User: The target is bacterial aminoglycoside N(6')-acetyltransferase type 1.

Target sequence: MTEHDLAMLYEWLNRSHIVEWWGGEEARPTLADVQEQYLPSVLAQESVTPYIALLNGEPIGYAQSYVALGSGDGWWEEETDPGVRGIDQLLANASQLGKGLGTKLVRALVELLFNDPEVTKIQTDPSPSNLRAIRCYEKAGFERQGTVTTPDGPAVYMVQTRQAFERTRSDA

Starting minibinder: MTDEQREILDAYLAAARAAEAAGNGKRALDLLLAAARYINSLEPDSEEMRRELEEYRKEVIRMIRKLNGRGKNRRRR

Co-folded model of the target and the binder:
């Protein structure tokens, strides 16, 4: 993700379908907020890697991965595995929701992360009320592990281990 | 713990601190994750060794949290 992407991300983050689930306290950020908070050097200090998802060369969404170990502030405090990554994503266009594009994005991100041999497991923590995201993750090979309490409230904890990822590839 | 094991862990932490001081948070994080992997690869053979490894793990986690700075951009999905 580059500096040129930040203006585009700013516009996306202010769309109503994204504001519904993205940003929490910082939903509807200003351009200055986006430039300060999503700059790759800032995200790297927060153990976050940003991505712009492309379809046939066209930007269609934003994704990020984060390191679970050492998240702090009540997040993943019992984690000891340095190989666990979490993911979050959004699709820029509301018209593309519910049409399988999110599943394709998540599958591509999972494959990208598991190209790093140090990655052991990928996790997600969707809201229990975000049924679309939960179904999307299940289609992408994630399995529910149960409900967990996070600083933002309850979440459905879902994972895909390296072993599960590799078994799916060998069965294909 | 053996002296070699302590030297390896101390080297990881020293390199991570140097990378942080140079403004290279990504490098620092990679080194701290490597330290955590090394810690997890060791099987404690005594309560003293278990305590030593836990102190190193606490320091690794503290340094990662410091790199993560203030606040998180975590959101519900």

Model: All structures and binding effects here are predictions from modelled interfaces, not measurements.

User: What does L67G do to the binder?

Model: It is predicted to be harmful, so the starting sequence remains the working design. L67, in helix 3, only grazes the target's Q45 and E46, as does the glycine. Binder R77 also loses a backbone hydrogen bond to target S127. The contacts offer no clear cause, though glycine may destabilize the helix.

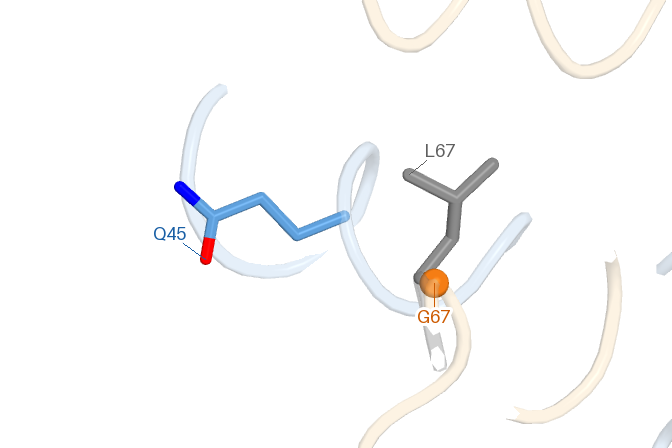
L67G near target Q45, with the old side chain gray, the new one orange and target residues blue. Here and below, any dashes link polar atoms that lie close in one sampled model; only those that persist from model to model count as bonds in the text.

User: What about L33M, K72S and R75H together?

Model: Predicted binding is much weaker, and the model cannot place this variant reliably. In the working design, L33 in helix 2 rests against target V67 and P82. In the binder's tail, R75 forms a salt bridge with target D88, while K72 has no lasting partner. The loss cannot be assigned to any one substitution.

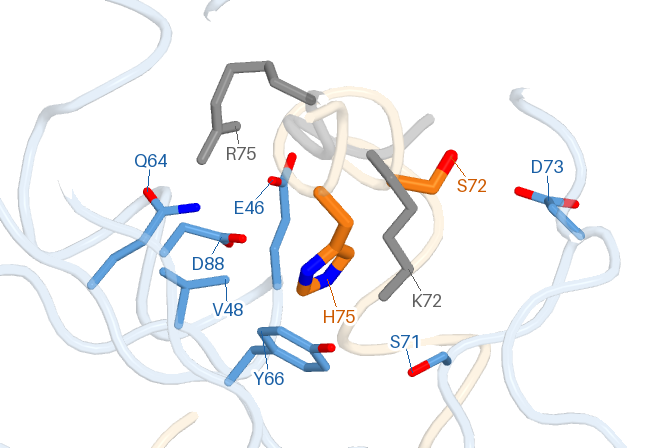
R75H and K72S laid onto the earlier pose, near target E46, Q64, S71 and D88.

User: And L29M?

Model: This variant scores below the working design. L29 in helix 2 sits against target S47, which methionine only brushes, and the tail's bond to target S127 disappears. Branched leucine may fit here better than a longer, more flexible chain.

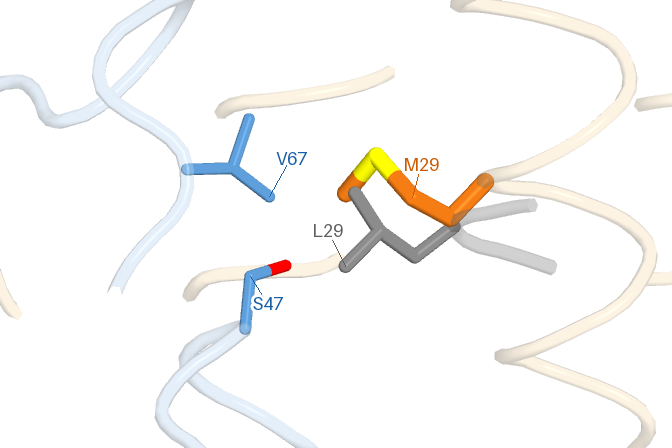
L29M beside target S47 and V67.

User: How does the combination of R37Q, R65H and L67A fare?

Model: It comes out far behind in the prediction, with no dependable binding geometry. R37 in helix 2 lies against target P82 and pairs with E118, while R65 in helix 3 touches target G72 and pairs with E77. L67 has only marginal contact. Removing two positive charges that face acidic residues is a plausible cause, but no substitution is isolated.

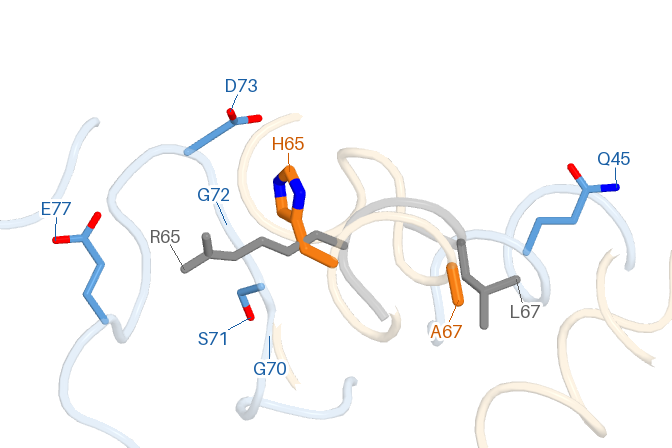
R65H and L67A with target Q45, G72, D73 and E77.

User: What happens with R74L?

Model: It is predicted to be harmless, but brings no gain and is not kept. The tail arginine has no consistent partner. Leucine meets target Y38, and its backbone hydrogen-bonds to target Q64, so new contacts alone need not improve a design.

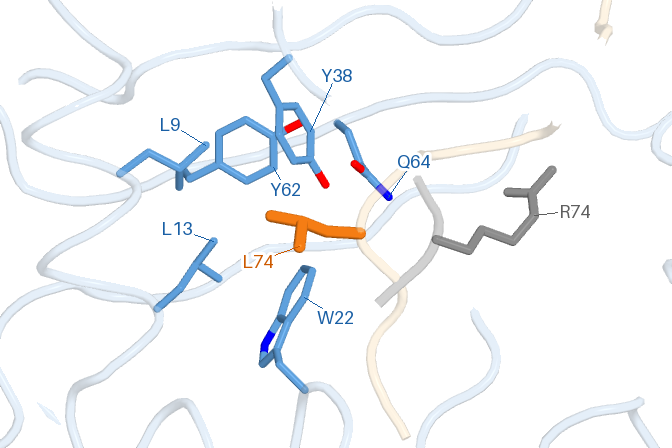
R74L near target W22, Y38 and Q64, with the old binder laid onto the new pose.

User: And R75H by itself?

Model: Predicted binding is about the same, and the working design stays. The salt bridge to target D88 gives way to contact with W22 and a hydrogen bond to Q64, while binder R77 gains contact with target W21. The bridge therefore looks replaceable, and R75H alone does not account for the earlier triple variant's loss.

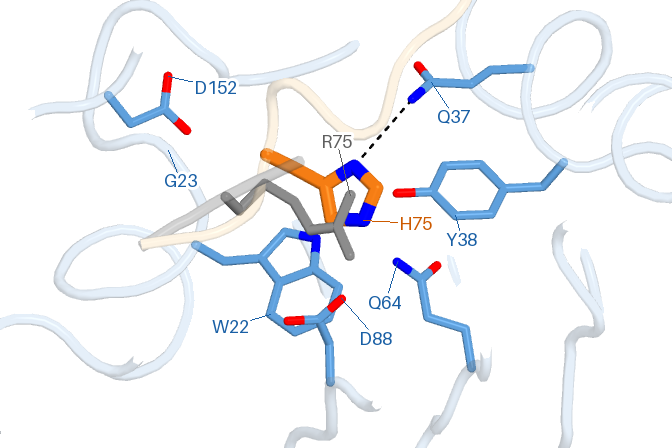
R75H among target W22, Q64 and D88.

User: What if I64M, R75G and R76Q are combined?

Model: The variant comes out behind in the prediction. In helix 3, methionine covers target L69 and G70 just as I64 does. G75 gives up the bridge to target D88 and only skims W21, W22 and Q64, while Q76 trades contact with target D152 for a hydrogen bond to Y137. Binder N68 gains target S71, but R77 loses its bond to S127. Stripping two positive charges from the tail may hurt against this acidic target, although I64M could also contribute.

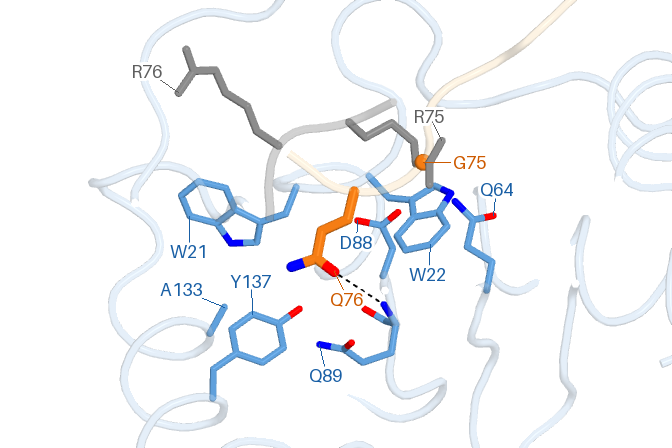
R76Q and R75G near target W22, D88 and Y137, with the old binder laid onto the new pose.

User: How about L29Y, R65G and R74Y?

Model: Together they are predicted to be very harmful, leaving the binder's placement uncertain. The variant puts a bulky ring where L29 meets target S47, removes the side chain that pairs with target E77, and replaces the unengaged R74. Crowding, lost charge or a glycine-weakened helix 3 could each be responsible.

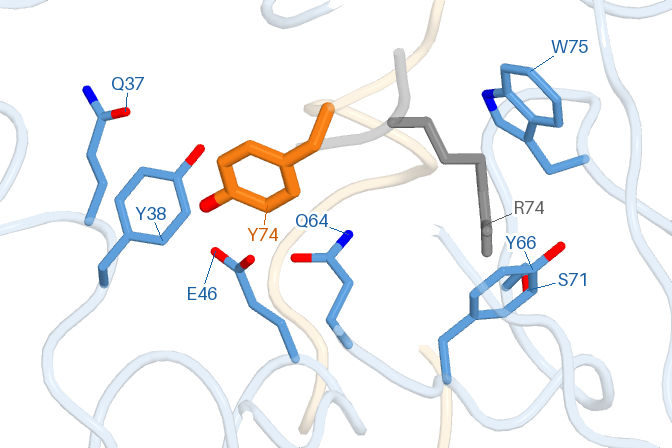
R74Y laid onto the earlier pose, near target Y38, Q64, Y66 and W75.

User: What does K72H change?

Model: It scores level with the working design and is not adopted. Unlike the unattached lysine, histidine lies against target S71 and W75 and hydrogen-bonds to the S71 backbone. Binder R65 switches from target E77 to D73, with no net benefit.

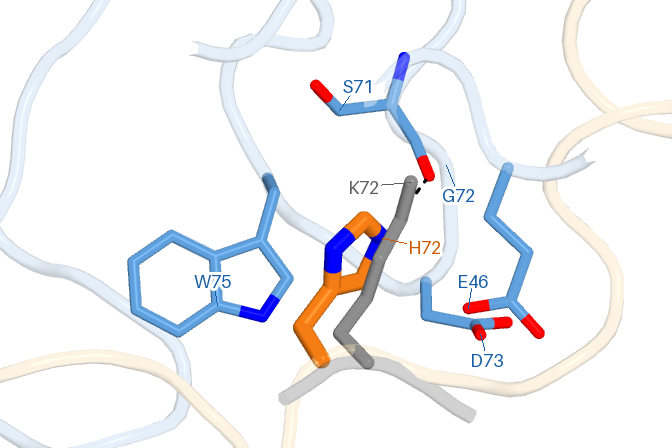
K72H beside target S71, D73 and W75.

User: And K72N at the same position?

Model: This too is predicted to be harmless, and lysine stays. Neither side chain holds on to the target. Binder R76 gains contact with target D88, while R77 loses its bond to S127. That bond thus seems a poor explanation for the earlier setbacks.

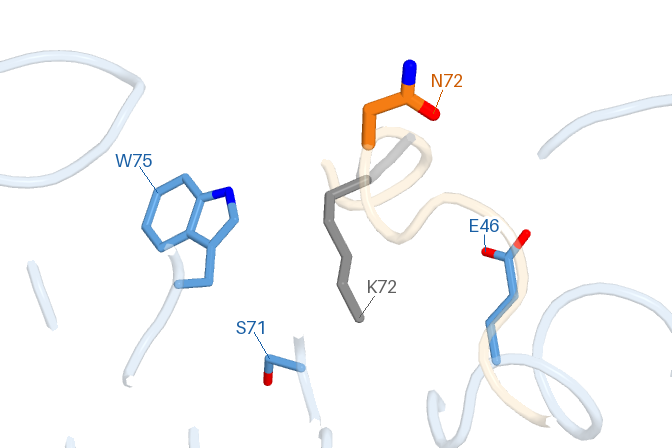
K72N near target E46, S71 and W75.

User: What about G71H?

Model: The prediction is essentially unchanged, so glycine is retained. Both residues make only glancing contact with target E46, and binder R65 again swaps target E77 for D73. This part of the tail seems to have room for a side chain without rewarding histidine.

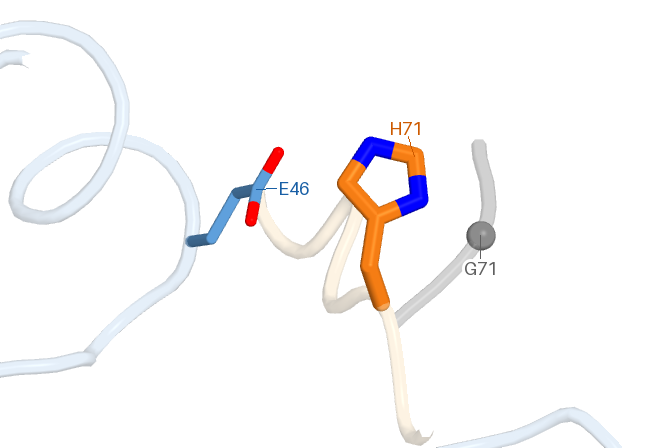
G71H near target E46, with the old binder laid onto the new pose.

User: How do I8T, A11S and I61K do together?

Model: Predicted binding is stronger, and this variant becomes the working design. Positions 8 and 11, in helix 1, stay clear of the target. In helix 3, I61 touches only target L69, whereas lysine lies along L69 and G70 and hydrogen-bonds to the backbone of target E77 and E79. Binder R65 moves from target E77 to D73, and the R76 backbone bonds to target D88. Lysine plausibly helps by offering a greasy stem and a charged tip for backbone carbonyls, but its effect is not separated from the other two substitutions.

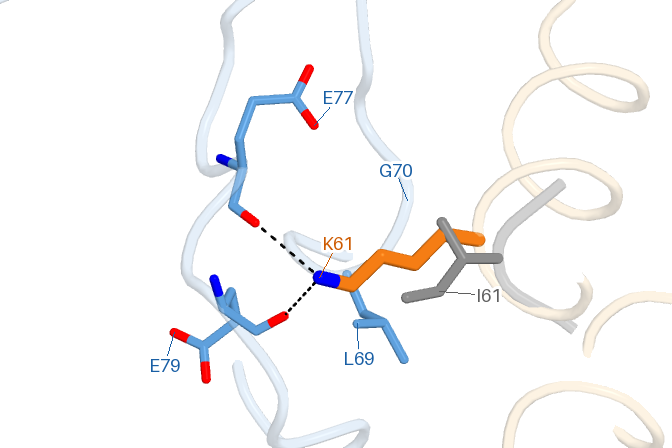
I61K with target L69, G70, E77 and E79.

User: What does R57M do on top of that?

Model: It is predicted to be helpful and joins the working design. R57 in helix 3 has no stable partner, while methionine settles against target L69 and T80. Binder R76 loses its backbone bond to target D88, but the likely gain is a larger nonpolar patch around L69, beside the binder's K61 and I64.

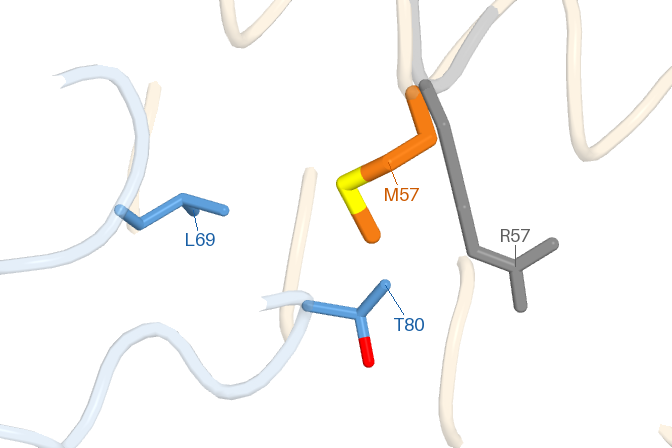
R57M against target L69 and T80.

User: What about I64H, N68L and R76I?

Model: This variant scores far below the working design. H64 keeps contact with target G70, reaches V67 and hydrogen-bonds to S47 and the L69 and G70 backbone, but no longer lies snugly against L69. Just past helix 3, L68 touches target E46 and S71 but lacks asparagine's hydrogen bond to S47. I76 meets target W22 and D88, as arginine does. Binder R65 gains close contact with target D73, while M57 leaves target L69 and R77 loses a backbone bond to N130. Uncovering L69 may outweigh the new bonds, though the substitutions cannot be judged separately.

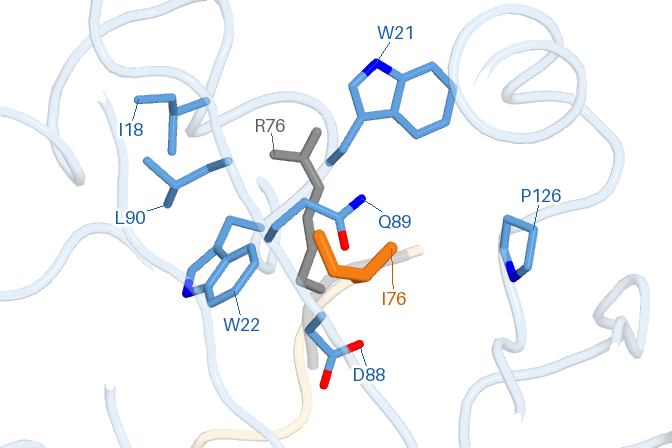
R76I among target W21, W22, D88 and P126.

User: And K61L, R75L and R76Y?

Model: Predicted binding is much weaker, and the binder shifts position. L61 keeps target L69 but loses G70 and the backbone bonds to E77 and E79. R75, by now only skirting target W21, G23 and D152, becomes a leucine against Y38 and Q64. Y76 retains target W22 but not D88. Binder N68 gains bonds to the target's S47 and G70 backbone, and R74 reaches target W75. However, binder M57 loses target L69, and R65 and R77 lose backbone bonds to G70 and N130. The result fits a role for K61, but three positive charges vanish at once.

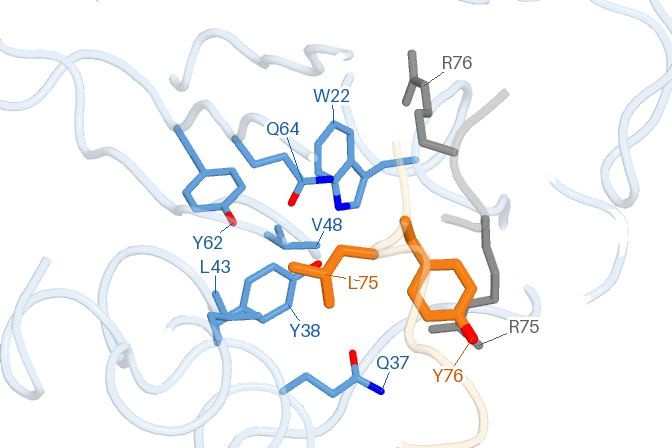
R76Y and R75L near target W22, Y38 and Q64, with the old binder laid onto the new pose.

User: Which design is best overall, and what does this target want?

Model: The best carries I8T, A11S, R57M and I61K. It comes out far ahead of the start in the prediction, with a confidently modelled interface.

Final sequence: MTDEQRETLDSYLAAARAAEAAGNGKRALDLLLAAARYINSLEPDSEEMRRELEEYMKEVKRMIRKLNGRGKNRRRR

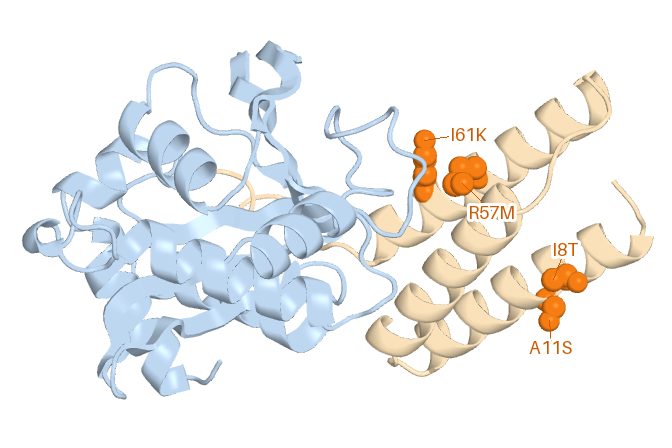
The final complex, with the target pale blue, the binder pale orange and side chains that differ from the start as orange spheres.

The predictions favor nonpolar cover for target L69 from helix 3, supplied by M57, I64 and the stem of K61, whose tip bonds to the target's E77 and E79 backbone. Helix 2 sets L29 against target S47, where methionine does less well, and L33 and A36 against target P82. Binder N40 and N68 add hydrogen bonds to the target's T80 backbone and S47. Positive side chains face the target's acidic residues, with R37 at E118 and R65 at D73 or E77.

The tail tolerates the single substitutions tried at 71, 72, 74 and 75, but none improves predicted binding. The predictions argue against glycine at 67 and, less certainly because substitutions come in groups, against disturbing the cover on target L69 or removing several positive charges together.